Substitutions in a minibinder against an MmcQ/YjbR family protein

The target was an MmcQ/YjbR family DNA-binding protein from Pseudomonadota.

Target sequence: MNEKALRQLTAAWPGVEAGTKWEDDLVFTVAGKMFCVTCLRGPQQGSISFKVEDERFLEFTGRPGFIPAPYLARAHWVQIASAKPLPATELRELIRRSYELVRAKLPKKTQRELAD

Starting minibinder, 68 residues: DIMKLFEKVDKKVLDLLKSGEEEKAVEYVKKFENNKPLMKALQMSAGPPEAETPEELVKEYKKELKNQ

All structures and outcomes described here were predicted by computer, and none was checked by experiment.

1. The first mutant carried A41G in the binder's helix 3, where the alanine rested against the target's Y71. It scored above the starting design and became the reference, the best design so far and the basis for further substitutions. The glycine hardly reached Y71, but binder M44 gained packing against target M34, and binder E64 formed a salt bridge with target K33. Removing the methyl group may have let the helix settle more favorably.

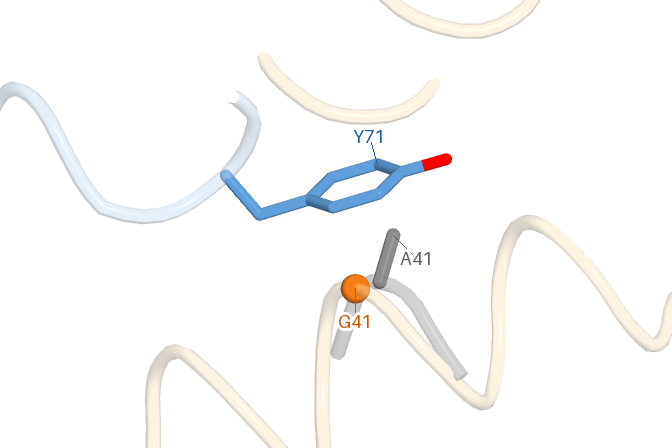
A41G beside target Y71, with the old side chain in gray, the new residue in orange and the target in blue. In every panel, a dashed line is a polar contact in that particular model; the description keeps to bonds found in a majority of the models.

2. Next came M3L/P49A/Y61E. In helix 1, M3 lay against target P70 and Y71; the loop residue P49 nestled among target K21, W22, T29 and M34; and Y61 in helix 4 grazed target R74. The mutant was a poorer predicted binder than the reference. L3 kept its contacts and E61 gained a salt bridge with R74, but A49 retained only a backbone hydrogen bond to K21, and binder E52 lost its salt bridge to that lysine. The missing proline packing was a plausible cause, though it was not tested alone.

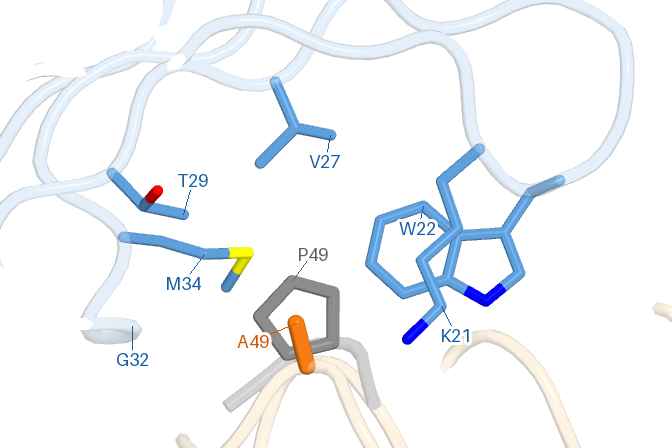
P49A among target K21, W22, V27, T29, G32 and M34.

3. E7L replaced a helix 1 glutamate that had no lasting contact with the target. The result was about level with the reference, which was kept. Leucine found no partner either, and the salt bridge from binder E64 to target K33 disappeared at no evident cost.

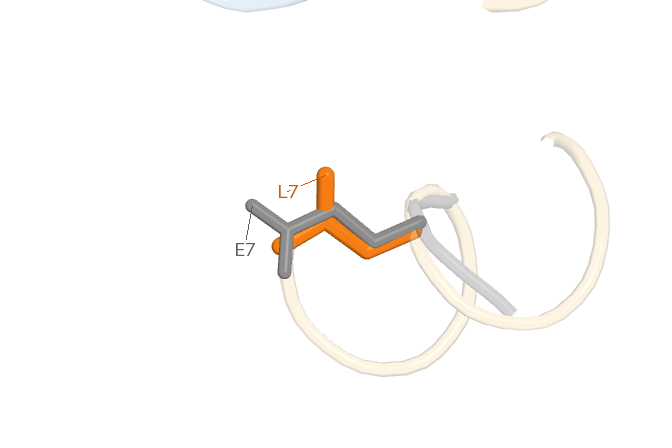
E7L, with no target residue near enough to be drawn.

4. A46V enlarged a helix 3 alanine that only brushed target K33. This mutant scored below the reference. Valine added no real contact, while binder M44 left target M34, binder S45 lost its hydrogen bond to target R74, and binder E64 switched from K33 to R74. Valine branches close to the backbone and suits helices less well than alanine, so it may have disturbed this end of the helix.

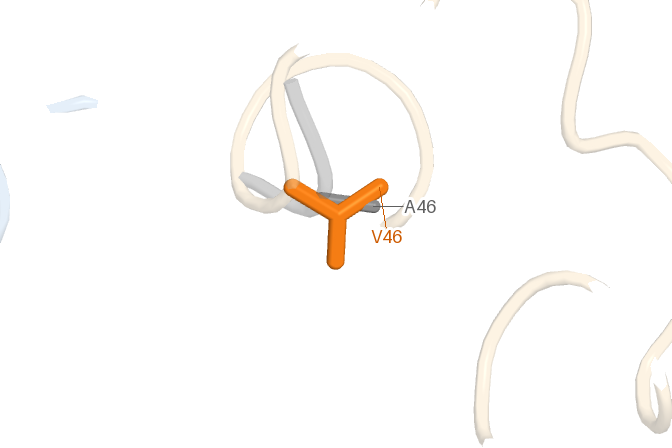
A46V, with no target residue within drawing range.

5. A46W put tryptophan in place of the same alanine at the edge of target K33. It too was a poorer predicted binder. The ring merely skimmed target R74. Binder S45 and Y61 gained contacts, but binder L14, M44 and P49 lost packing against target R74, M34 and T29, respectively. Together with valine, this suggested that extra bulk at position 46 shifted the interface without adding much of its own.

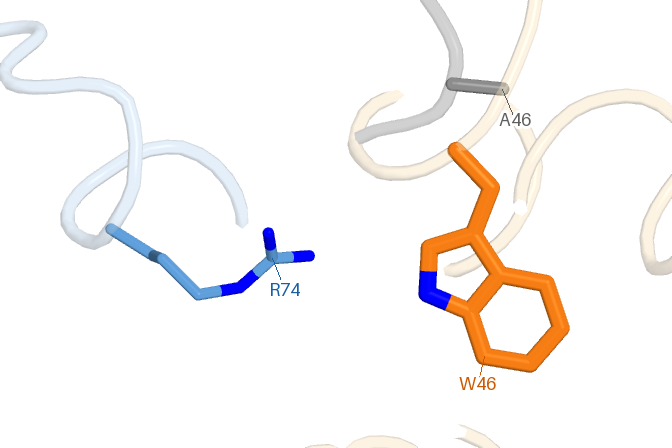
A46W next to target R74.

6. G41Y placed an aromatic ring in helix 3, where glycine scarcely met target Y71. The mutant scored far below the reference. The new tyrosine did pack against Y71, but binder M44 lost both that residue and target M34. The ring probably held the helix away from the surface that the methionine had filled.

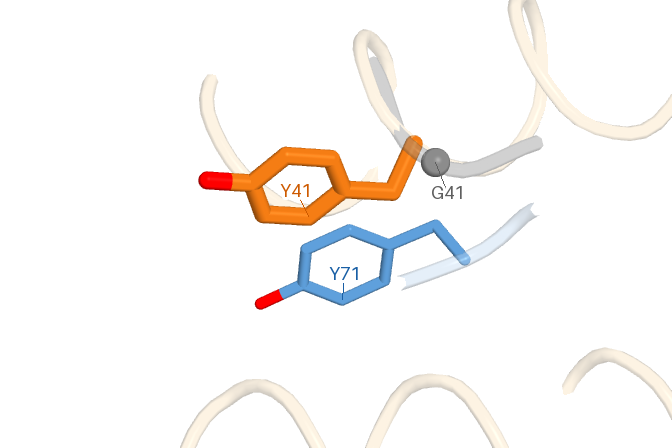
G41Y with target Y71.

7. G41A/Q43Y/P49S changed the glycine near target Y71, a helix 3 glutamine that hydrogen-bonded to and leaned on target W22, and the loop proline seated among target K21, W22, T29 and M34. This was a far poorer predicted binder. No reliable placement on the target emerged, so there were no new contacts to interpret. Disturbing helix and loop together may have left too little to position the binder.

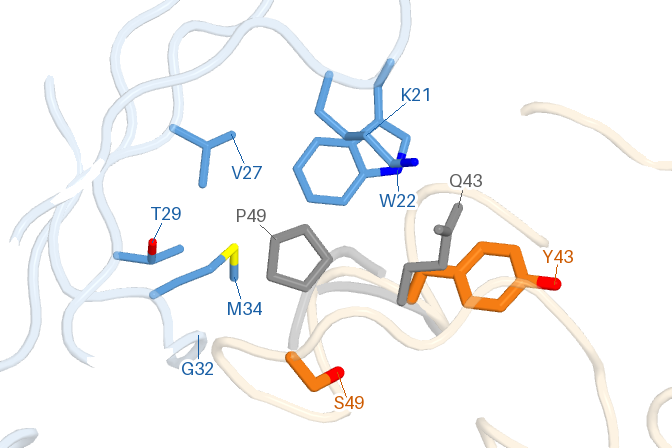
P49S and Q43Y, laid onto the earlier design's pose, with target K21, W22, V27, T29, G32 and M34.

8. L14V/Q43Y/S45R altered the glutamine on target W22 and two partners of target R74: L14, which packed against it from helix 1, and S45, which hydrogen-bonded to it from helix 3. The combination scored far below the reference. V14 lost contact, Y43 touched W22 without a hydrogen bond, and R45 sat near the like charge of R74. Binder P49 also left W22, and binder E52 left target K21. Lost packing, the missing hydrogen bond and repulsion in this particular pose could each have contributed.

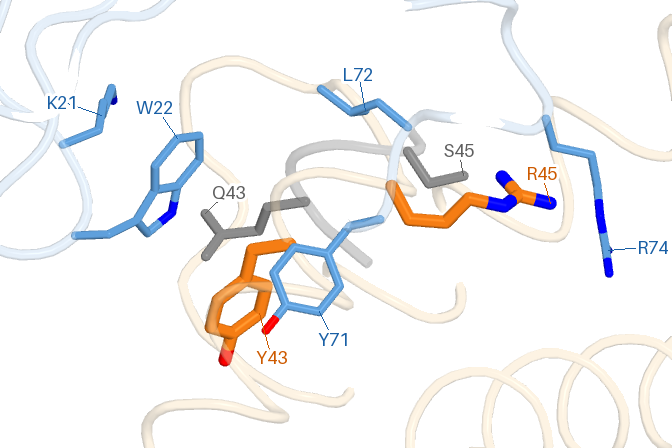
S45R and Q43Y with target K21, W22, Y71, L72 and R74.

9. In D10E/L14Y/Q43D, the helix 1 residues D10 and L14 had held target R74 by a salt bridge and by packing, and Q43 had engaged target W22. A far poorer predicted binder resulted. E10 and D43 preserved the old interactions, but Y14 made no stable contact, and binder M44, P49 and E52 parted from target M34, T29 and K21, respectively. The interface seemed to have loosened broadly, with no single substitution identifiable as the cause.

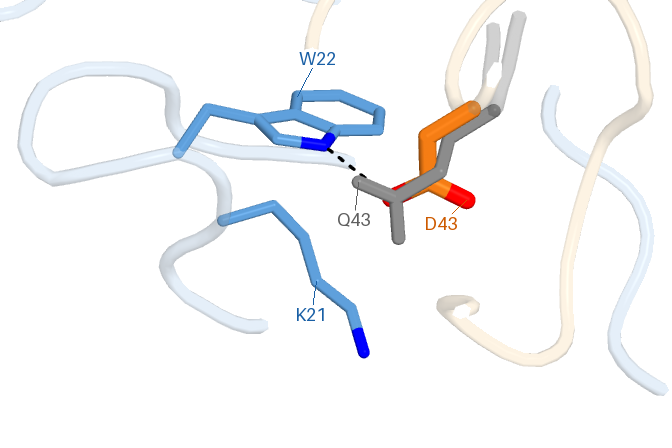
Q43D beside target K21 and W22.

10. F6D/S45W/G47I replaced a helix 1 phenylalanine lying on target Y71, the serine bonded to target R74, and a loop glycine whose backbone hydrogen-bonded to that of target M34. It scored far below the reference, and the complex could not be modelled with confidence. A charge in place of aromatic packing and a bulky residue in a close-fitting loop were both plausible liabilities.

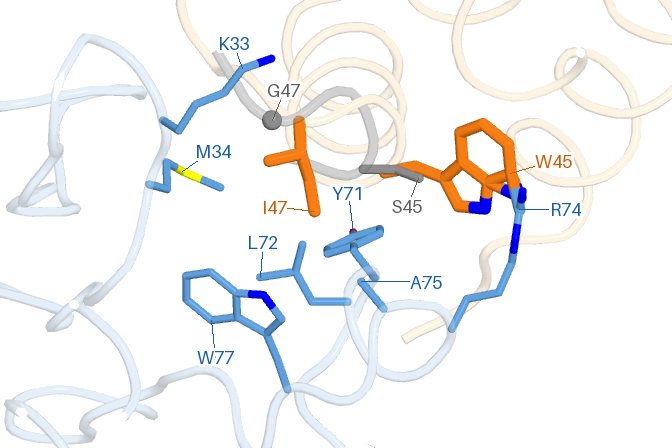
S45W and G47I with target K33, M34, Y71, L72, R74, A75 and W77.

11. G47A changed only that loop glycine, the backbone partner of target M34. The mutant was a poorer predicted binder. Alanine lost the hydrogen bond and kept just a glancing contact, and binder M44 also came away from M34. The close backbone approach probably depended on glycine's small size or conformational freedom.

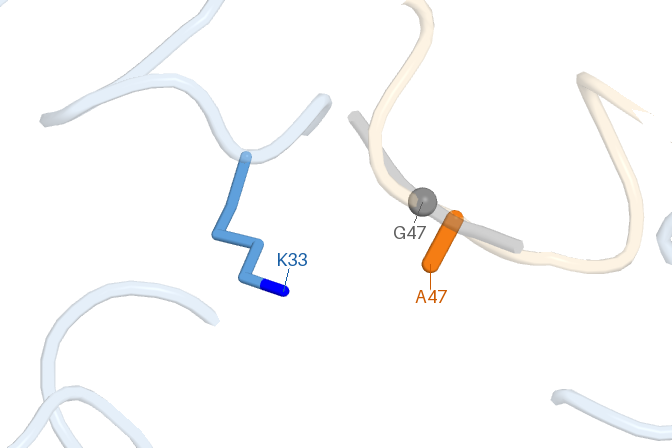
G47A near target K33.

12. Y61T shortened the helix 4 tyrosine that lightly touched target R74. It scored below the reference. Threonine made no lasting contact, and the hydrogen bond from binder S45 to R74 was lost. The ring may have helped organize this region or supported the binder's own fold.

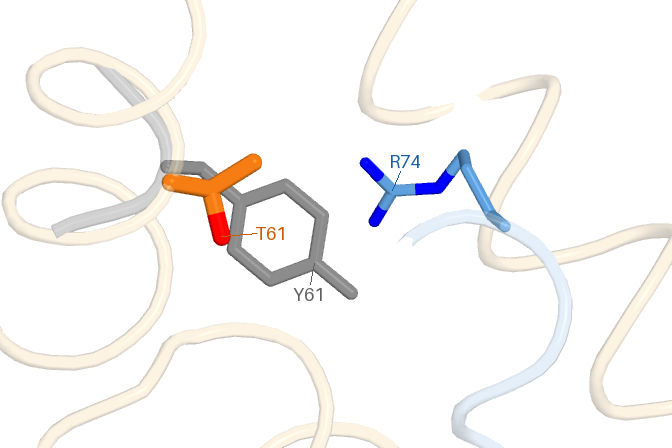
Y61T with target R74.

13. Q43Y, now on its own, replaced the glutamine that both packed against and hydrogen-bonded to target W22. The mutant was a far poorer predicted binder. Y43 had no stable partner, binder M44 and S45 lost target M34 and R74, and binder E64 moved from target K33 to R74. Tyrosine apparently could not reproduce the slimmer side chain's hydrogen bond, which may also have hurt mutants 7 and 8.

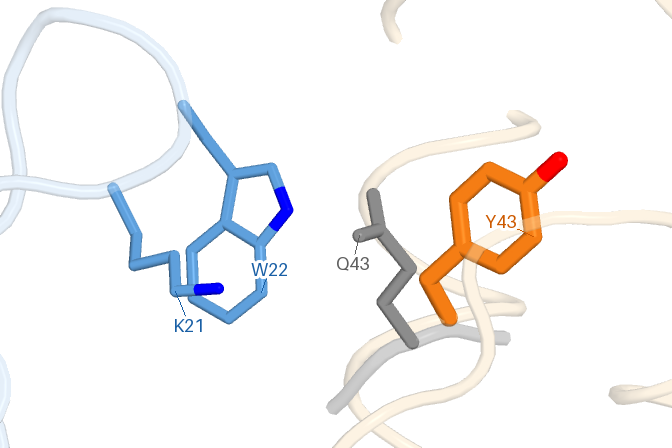
Q43Y beside target K21 and W22.

14. S45N exchanged the serine bonded to target R74 for a somewhat larger polar residue. It scored about the same as the reference and was not carried forward. Asparagine kept the bond and added one to the backbone of target Y71, while the backbone of binder P37 also bonded to Y71. Such bonds replace bonds to water, which might explain the lack of net gain.

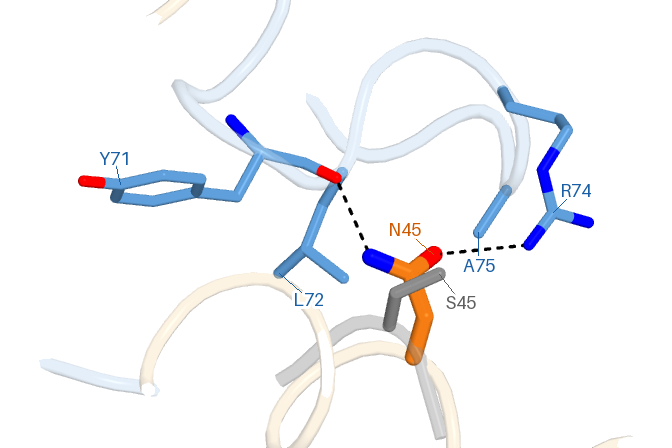
S45N among target Y71, L72, R74 and A75.

15. S45R, by itself, put arginine in place of the same serine at target R74. This mutant was a better predicted binder and became the reference, now carrying A41G/S45R. R45 gave up the hydrogen bond and lay against target A75; the backbone of binder P37 bonded to target Y71, and binder L14 eased off R74. Arginine's long aliphatic stem likely supplied useful packing. The close approach of like charges in mutant 8 thus seemed to depend on the accompanying substitutions.

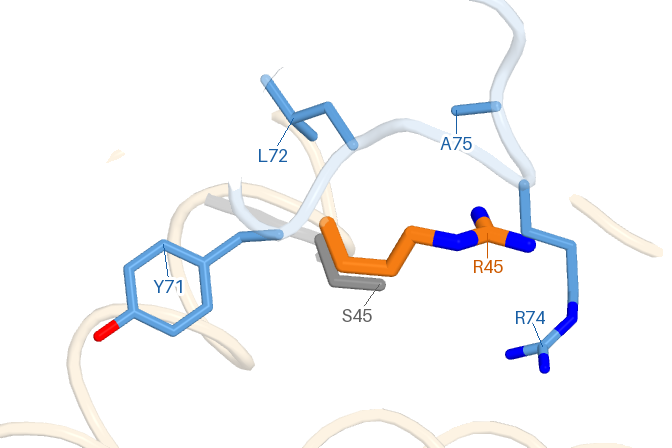
S45R among target Y71, L72, R74 and A75.

16. G41A restored the original alanine where glycine had only slight contact with target Y71. It scored far below the new reference. Alanine packed against Y71 again, but binder P37 and K40 lost their contacts with that tyrosine, and binder M44 lost target M34. As mutants 1 and 6 had suggested, even a small side chain here seemed to keep the neighbors from seating.

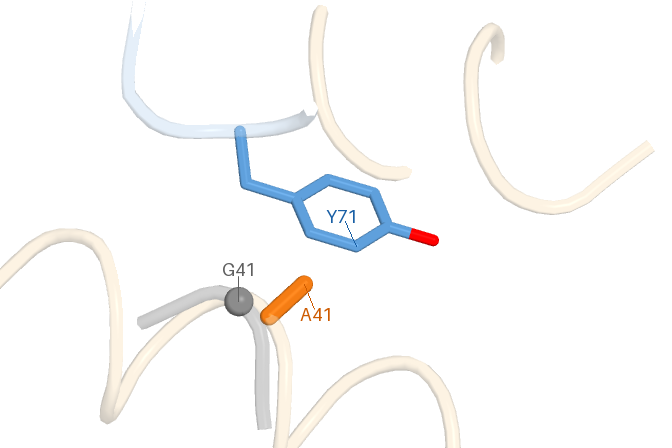
G41A with target Y71.

17. L14I/E52L/E64D changed a leucine now at the fringe of target R74, a loop glutamate paired with target K21, and a helix 4 glutamate paired with target K33. The result was a far poorer predicted binder. None of the new residues held a contact; binder P37 and K40 also lost target Y71, and binder M44 lost target M34. Leucine has no charge and aspartate has less reach, so losing both salt bridges probably mattered, although the individual effects were not separated.

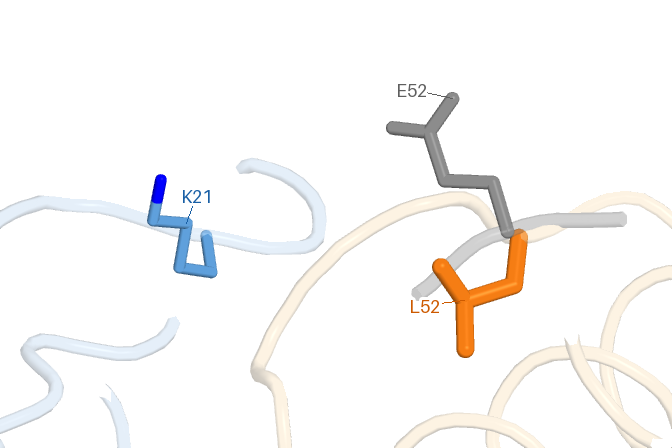
E52L near target K21.

18. E22Q/P48A/E50D involved a helix 2 glutamate without a target partner, a loop proline resting on target K33, and a loop glutamate paired with target K21. The mutant scored above the reference and replaced it. Q22 remained out of contact, A48 grazed target G32, and D50 kept the salt bridge. K33 gained a hydrogen bond to the backbone of binder A46 and a salt bridge with binder E60, and binder N67 reached target K105, though some contacts with target P70 and Y71 were lost. The loop may have settled better around K33, but the credit belonged to the set as a whole.

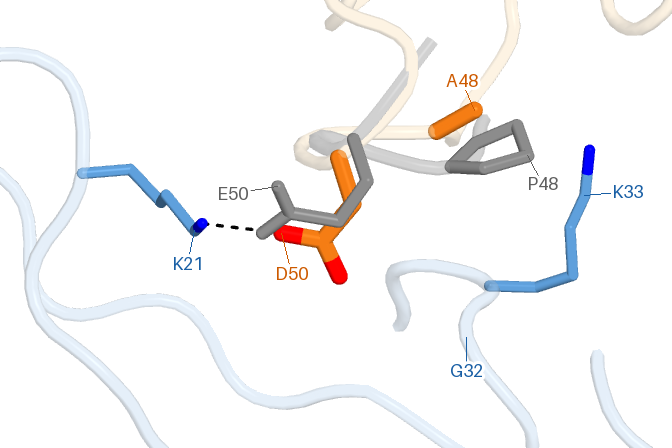
P48A and E50D with target K21, G32 and K33.

19. D1S replaced the binder's N-terminal aspartate, which had no persistent contact with the target. Predicted binding was essentially unchanged, and the reference stayed. Serine made no contact either, consistent with a position outside the interface.

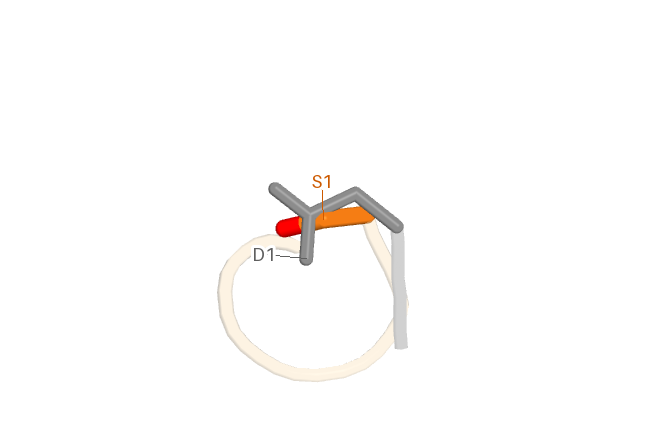
D1S, with no target residue close enough to show.

The best design overall was mutant 18, carrying E22Q/A41G/S45R/P48A/E50D. It was a far better predicted binder than the start, and its interface was modelled with confidence.

Final sequence: DIMKLFEKVDKKVLDLLKSGEQEKAVEYVKKFENNKPLMKGLQMRAGAPDAETPEELVKEYKKELKNQ

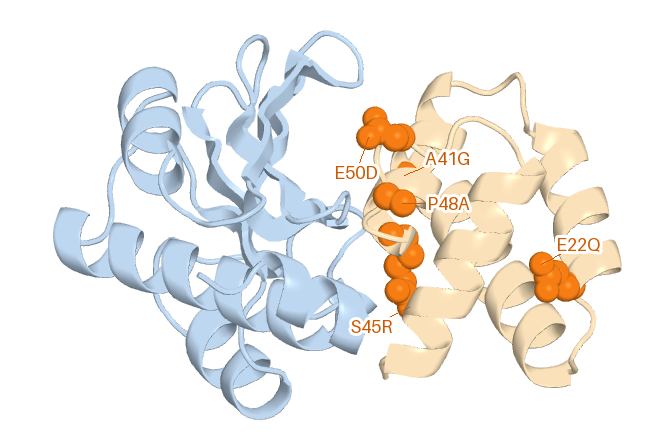
The whole final complex, with the target in pale blue, the binder in pale orange and side chains that differ from the start as orange spheres.

The predictions favored a hydrophobic center: binder M44 against target W22, M34, Y71 and L72, binder M3 and F6 on Y71, and binder P49 among target K21, W22, V27, T29 and M34. Many poorer mutants lost the contact between M44 and M34. Target W22 also took packing from binder K40 and a hydrogen bond from binder Q43.

Around this center, the favored design matched charges, with binder E7 at target R74, binder K40 at target D25, binder D50 at target K21, and binder E60 and E64 at target K33. At binder position 45, arginine scored above serine, although its contact with target A75 did not persist in the final model.

Where the binder's backbone came close to the target, the predictions favored glycine at 41 and 47 and alanine at 46. They disfavored added bulk at those positions, tyrosine at 43, threonine at 61, and the combinations that removed P49 or the salt bridges to both K21 and K33. A new contact was no help in these models when it displaced the central packing.